# Side-chain chemistry of a minibinder against a DUF2188 domain

The site on this DUF2188 domain-containing protein poses a mixed chemical problem. Nonpolar side chains from its helix and strands share the surface with lysine, arginines and a glycine-rich loop, and any polar group that a binder covers must give up some of its water. The binder here is an 89-residue minibinder that meets the site with two helices. All structures, and the direction of every change in binding, are computed predictions that no measurement has confirmed.

Target sequence: MLTISLRPSASGDWSVCQDGVALFSDLPLKQAIGLARVLASDEQQRRHGPTCVDMPGTRGQIVLVRYTQLDAGRASHALAA

Starting design: MEKKIEKLLFEMEDVAKANLGFFHYVLDEHEDNDEAWWLVVMAVSTFSKALAIGAASSSEKAYKKIEKKFDKLLDLIEELEELVKELDA

Computed backbone of the complex, before any changes:
């Protein structure tokens, strides 16, 4: 699974990261979420594998959104559980 | 105090996690509605700020600030739910 991570900075700006590398930095959160979603969605479509966007939590990373082949160009699925 | 803050942050995280499917729905189905997007952004930011406060301090003042952030998170989720009912109507 490819994971795009939202990472806050001490200044209050956000980075969009993949594999610990900041692809974009110094973003307002709304823009960071938008870019992270585009990157994850595009990669899901290109590779046909699951992708997600996560953010830091107290017990590890929290998955904010997921993309699967069924979610491409459609409404996201809420988890049944 | 450290344990009290940790417990409060865990409770806040559980609420945030319970709403992630809803946030994803909004981001995907209402992506052109600026108000709905902004409410999701503010909810995520509110939780992130609470995490930062808890990491920086174990004081009673920090605990009360996190409580206020938790109340704000709940208010933002309620406001988002009301807005989405109107958008989906």
């Amino acid at each position: 699974m490819l994971t795009i991570s939202l990472r806050p900075s001490a200044s209050g700006d956000w980075s969009v990261c993949q594999d610990g590398v900041a692809l974009f930095s110094d973003l307002p959160l709304k823009q960071a979420i938008g870019l992270a979603r585009v990157l994850a969605s595009d990669e899901q479509q290109r590779r046909h594998g699951p992708t997600c966007v996560d953010m830091p939590g107290t017990r590890g990373q929290i998955v904010l959104v997921r993309y699967t082949q069924l979610d491409a160009g459609r409404a996201s699925h809420a988890l049944a559980a | 105090m450290e344990k009290k803050i940790e417990k409060l942050l865990f409770e806040m995280e559980d609420v945030a996690k319970a709403n992630l499917g809803f946030f994803h729905y909004v981001l995907d189905e209402h992506e052109d509605n600026d108000e709905a997007w902004w409410l999701v952004v503010m909810a995520v930011s509110t939780f992130s700020k609470a995490l930062a406060i808890g990491a920086a301090s174990s004081s009673e003042k920090a605990y009360k600030k996190i409580e206020k952030k938790f109340d704000k998170l709940l208010d933002l989720i309620e406001e988002l739910e009301e807005l989405v009912k109107e958008l989906d109507a």

Each trial mutates the working design, the best variant so far.

## Trial 1: E13W/Y25V

Both mutations lie in the binder's first helix. Glu13 rests against target Gly57, Thr58 and Ile62, hydrogen-bonds to Thr58 and the backbone of Thr58 and Arg59, and forms a salt bridge with Arg59. Binder Tyr25 only grazes target Ser76.

The predicted effect is negative, and the starting design stays. The variant has no reliably modelled pose. Tryptophan probably cannot replace the carboxylate's bonds to the loop, although the two mutations are not tested separately.

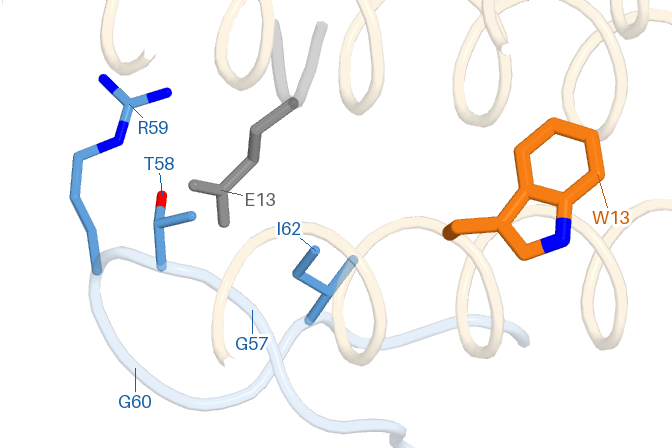
E13W overlaid on the earlier pose, with the old side chain in gray, the new one in orange, and target Gly57, Thr58, Arg59, Gly60 and Ile62 in blue. Dashes in these pictures mark polar contacts in a single prediction; the description keeps to bonds found in a majority of the models.

## Trial 2: F10N

Asparagine replaces binder Phe10, a first-helix residue that lies against target Thr58 and Arg59 and has a backbone hydrogen bond with Arg59.

F10N is predicted to diminish binding and is dropped. Its placement on the target is uncertain, but a small amide plausibly fails to cover the threonine methyl and arginine methylenes as a ring can.

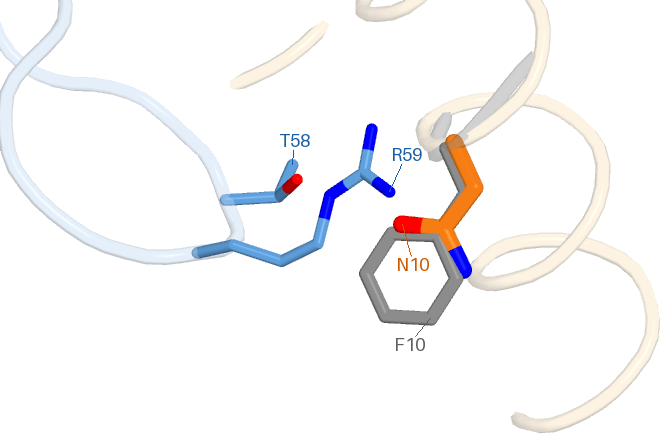
F10N overlaid on the earlier pose, beside target Thr58 and Arg59.

## Trial 3: D28E/V44T

This pair lengthens binder Asp28, which forms a salt bridge with target Arg37, and puts a hydroxyl in place of a methyl on Val44, which touches target Leu29 and Met55 from the second helix.

The predicted effect is negative, so neither mutation is kept. No dependable pose emerges. Burying a hydroxyl among nonpolar groups may be costly, but this trial alone cannot assign the loss.

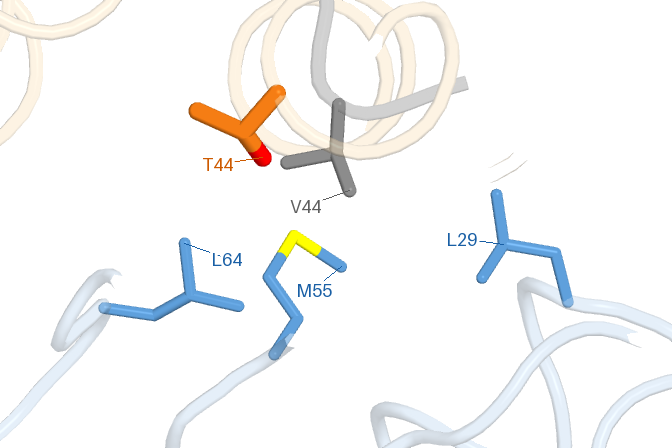
V44T with target Leu29, Met55 and Leu64.

## Trial 4: A16F

Ala16, in the binder's first helix, has no consistent contact with the target. The mutation adds a phenyl ring to it.

A16F is predicted to boost binding greatly, and the variant becomes the working design. Phe16 reaches Met55, Ile62 and Leu64 on the target's strands. The likely gain is burial of a hydrophobic patch that alanine is too short to cover.

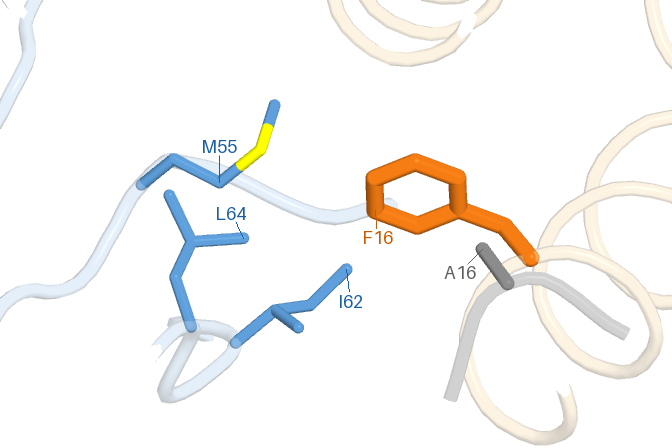
A16F with target Met55, Ile62 and Leu64.

## Trial 5: L27Y

Late in the first helix, binder Leu27 leans on target Arg37. Here it becomes tyrosine.

The predicted effect is strongly negative, and leucine stays. Tyr27 still touches Arg37, but the binder shifts and its Asp28 loses the salt bridge to that arginine. The longer, rigid side chain seems to fit only by displacing the binder.

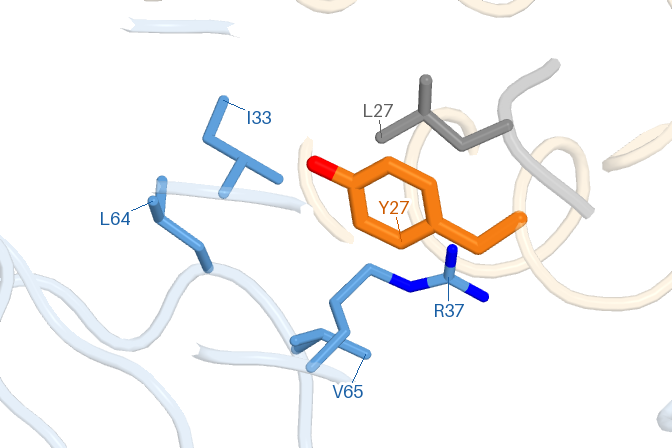
L27Y with target Ile33, Arg37, Leu64 and Val65.

## Trial 6: E13K

This mutation reverses the charge of binder Glu13. In the working design it contacts target Gly57, Thr58 and Ile62, with hydrogen bonds to Thr58 and the backbone of Thr58 and Arg59.

Lysine is predicted to diminish binding sharply and is not retained. The complex cannot be modelled with confidence. An ammonium group cannot accept hydrogen bonds from the loop, and it is probably also repelled by Arg59.

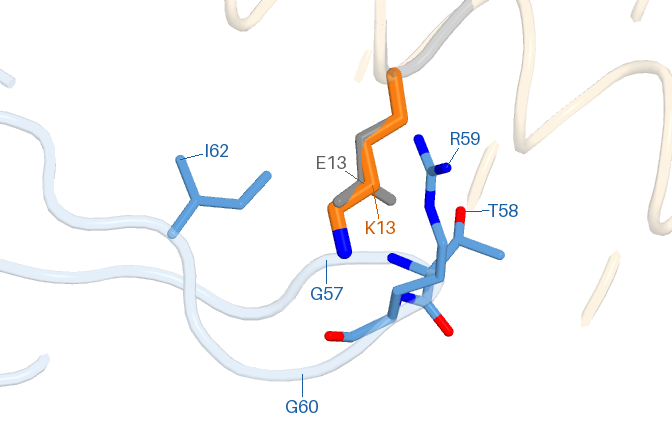
E13K overlaid on the earlier pose, beside target Gly57, Thr58, Arg59, Gly60 and Ile62.

## Trial 7: E13G

Binder Glu13, with those same contacts to the target loop and Ile62, now becomes glycine, which has no side chain.

The predicted effect is again strongly negative, with no trustworthy pose, and Glu13 remains. Since glycine adds neither bulk nor positive charge, the simplest explanation shared by the tryptophan, lysine and glycine variants is loss of the glutamate's own bonds. Glycine may also loosen the helix.

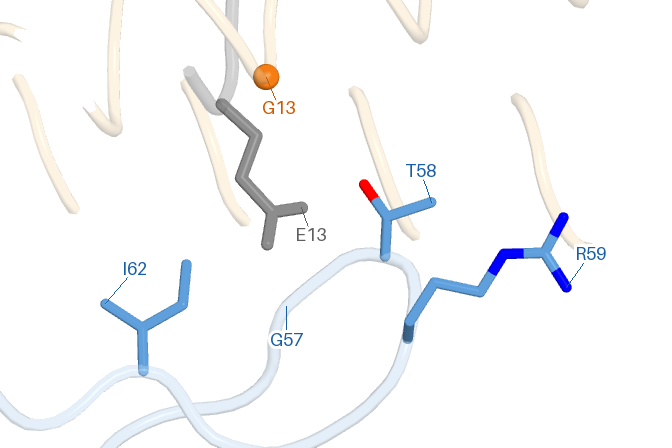
E13G with target Gly57, Thr58, Arg59 and Ile62.

## Trial 8: H24Q

Glutamine replaces His24, which sits in the binder's first helix against target Val65 and Ala80.

The predicted effect is positive, and H24Q joins A16F in the working design. Gln24 keeps the Val65 contact and hydrogen-bonds to the backbone of target Arg66. Elsewhere, binder Leu20 gains contact with target Ile62, and binder Trp37 with target Arg37. The flexible amide probably reaches the strand backbone more easily than the imidazole does.

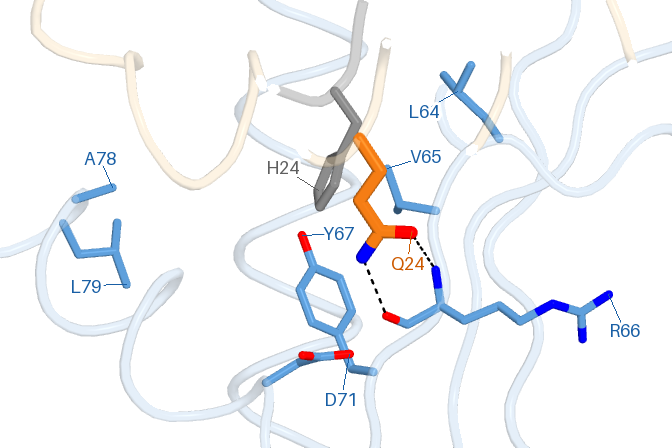
H24Q with nearby target residues, including Leu64, Val65, Arg66 and Tyr67.

## Trial 9: L20T

Binder Leu20, one helical turn from Phe16, covers target Ile62 and Leu64. Threonine is shorter and more polar.

Predicted binding is essentially unchanged, and the working design stands. Thr20 retains only the Leu64 contact. Meanwhile, binder Val44 also reaches Leu64, and binder Lys17 no longer sits near the like charge of target Arg59. These small losses and gains may cancel.

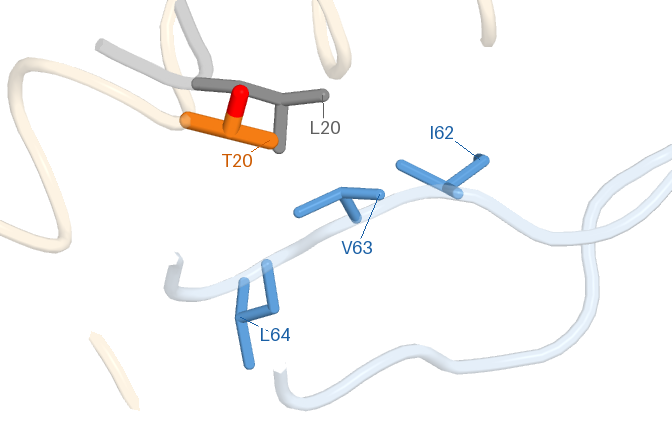
L20T with target Ile62, Val63 and Leu64.

## Trial 10: L51V

Valine shortens Leu51, which meets target Gly57 and Thr58 from the binder's second helix.

The predicted effect is neutral, so leucine is retained. Val51 touches Thr58 but not Gly57, suggesting that the latter contact adds little from this position.

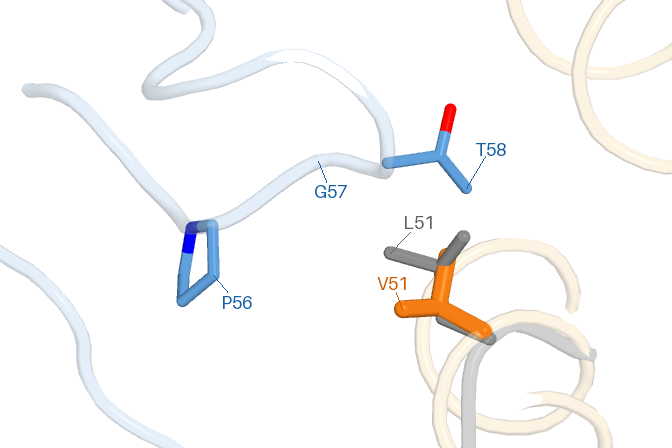
L51V with target Pro56, Gly57 and Thr58.

## Trial 11: E2K

E2K reverses a charge near the binder's amino terminus, where Glu2 has no persistent target partner.

The mutation leaves predicted binding about the same and is not carried forward. Lys2 finds no partner either, which probably explains the indifference. Binder Leu9 loses contact with target Thr58 at no evident cost.

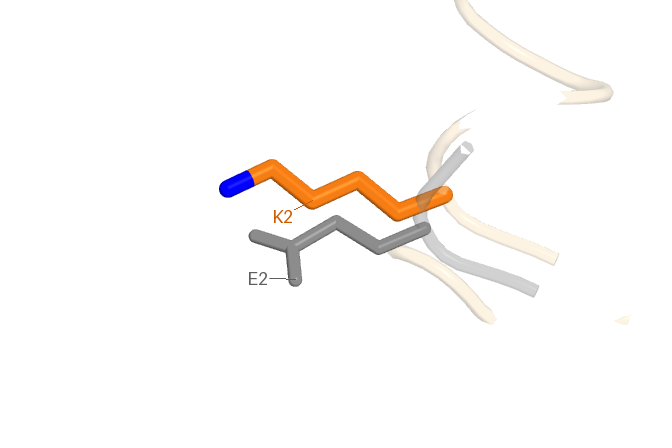
E2K, with no target residue near enough to be drawn.

## Trial 12: L9N/Q24V

Two first-helix residues of the binder change polarity. Leu9 touches target Thr58, while Gln24 contacts target Val65 and bonds to the Arg66 backbone.

Together the mutations are predicted to diminish binding greatly, and both are discarded. Asn9 still touches Thr58. Val24 meets target Val65 and His77, but its side chain cannot hydrogen-bond. Binder Leu20 loses target Ile62, and binder Leu27 loses its backbone hydrogen bond with target Arg37, although binder Lys17 is no longer close to target Arg59. The missing amide at position 24 is a plausible cause, but L9N may contribute.

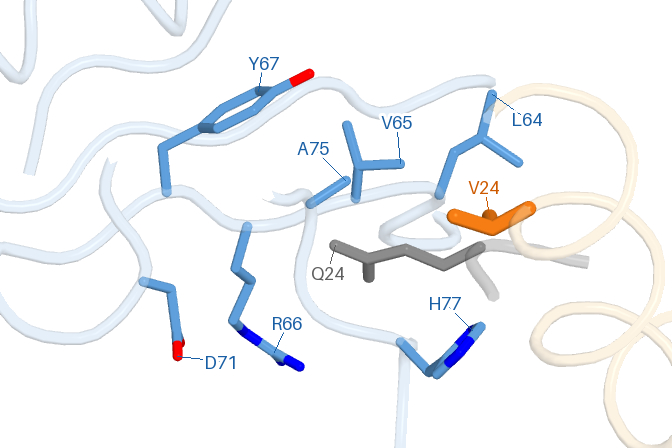
Q24V with nearby target residues, including Val65, Arg66, Tyr67 and His77.

## Trial 13: L20T/W38D

Threonine replaces binder Leu20, which lies over target Ile62 and Leu64. Aspartate replaces Trp38, a second-helix residue with no stable target contact.

This pair is predicted to boost binding, and both mutations enter the working design. Asp38 forms a salt bridge with target Lys30, while Thr20 only brushes target Ile62, Val63 and Leu64. Binder Asp28 and Val44 gain contacts with target Tyr67 and Leu64, respectively, and binder Lys17 is clear of target Arg59. Because L20T alone is neutral in the same background, the gain probably comes from W38D and its new charge pair, though the two mutations could cooperate.

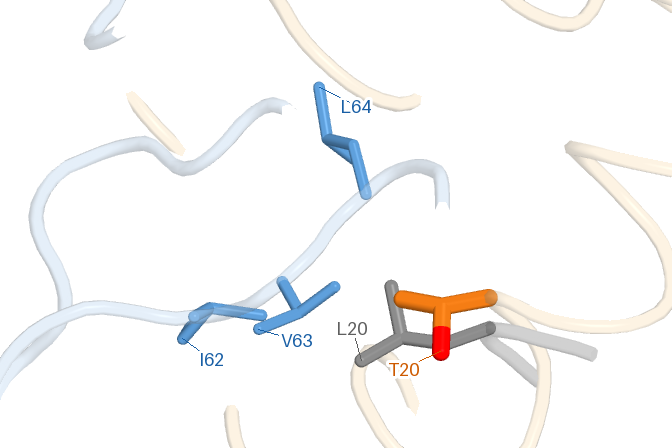
L20T with target Ile62, Val63 and Leu64.

## Trial 14: D28T/E31Q

Neutral residues replace binder Asp28 and Glu31, the latter in the loop after the first helix. Both acids form salt bridges with target Arg37, and Asp28 also touches and hydrogen-bonds to target Tyr67.

The predicted effect is negative, and the acids stay. Thr28 hardly reaches Tyr67, Gln31 holds Arg37 by a hydrogen bond alone, and binder Leu27 loses its backbone bond with that arginine. Removing the negative charge around Arg37 is the likely cost, though each mutation's share is unknown.

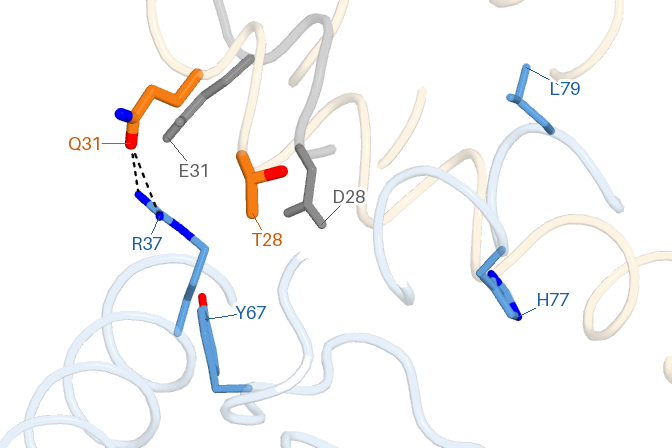
D28T/E31Q with target Arg37, Tyr67, His77 and Leu79.

## Trial 15: D28E

Binder Asp28, which engages target Arg37 and Tyr67, grows by one methylene.

The predicted effect is negligible, and the working design keeps aspartate. Glu28 preserves the Arg37 salt bridge along with the hydrogen bond and packing at Tyr67, so either length appears acceptable. This points toward V44T as the liability in trial 3, although the background there is different.

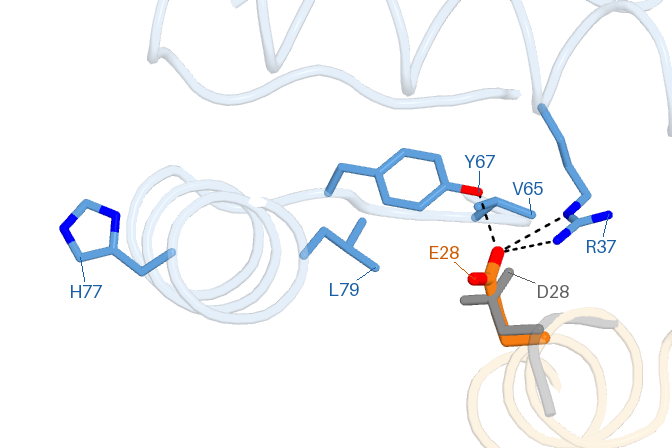
D28E with target Arg37, Val65, Tyr67, His77 and Leu79.

## Trial 16: D28H

Histidine, a mostly uncharged ring, replaces the same binder Asp28 beside target Arg37 and Tyr67.

D28H is predicted to diminish binding and is set aside. His28 still touches and hydrogen-bonds to Tyr67 but makes no salt bridge, and binder Leu27 loses contact with target Ile33. Together with the glutamate and threonine variants, this suggests that charge matters more here than exact length.

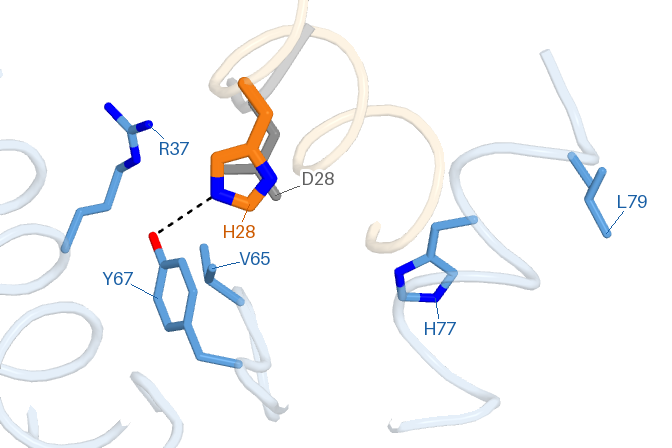
D28H with target Arg37, Val65, Tyr67, His77 and Leu79.

## The resulting design: A16F/L20T/H24Q/W38D

The working design from trial 13 is the best of the series. Its interface is modelled with confidence, and its predicted binding is far better than that of the start.

Final design: MEKKIEKLLFEMEDVFKANTGFFQYVLDEHEDNDEAWDLVVMAVSTFSKALAIGAASSSEKAYKKIEKKFDKLLDLIEELEELVKELDA

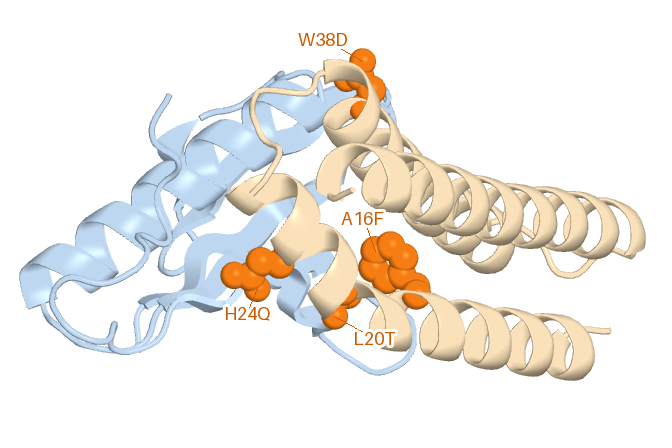
The whole final complex, with the target in pale blue, the binder in pale orange and the side chains of A16F/L20T/H24Q/W38D as orange spheres.

## What this target wants from a binder

The predictions favor a hydrophobic center flanked by acids. A large nonpolar side chain at binder position 16 covers target Met55 and Ile62. Binder Trp37, Val41, Val44 and Phe47 extend the modelled packing, though none is tested alone. At the target loop around Thr58 and Arg59, the predictions favor the ring of Phe10 and especially the hydrogen-bonding carboxylate of Glu13. Glutamine at binder position 24 suits the backbone of target Arg66.

Along the target helix, Arg37 is best served by aspartate or glutamate at binder position 28, with Leu27 and Glu31 alongside, while target Lys30 pairs with binder Asp34 and Asp38. Binder positions 2, 20 and 51 tolerate the substitutions tried. The predictions argue against replacing Glu13, putting a small polar residue at position 10, crowding position 27 with tyrosine or neutralizing the acids around target Arg37. Less certainly, because the evidence comes from paired mutations, they also disfavor valine at position 24 and threonine at position 44.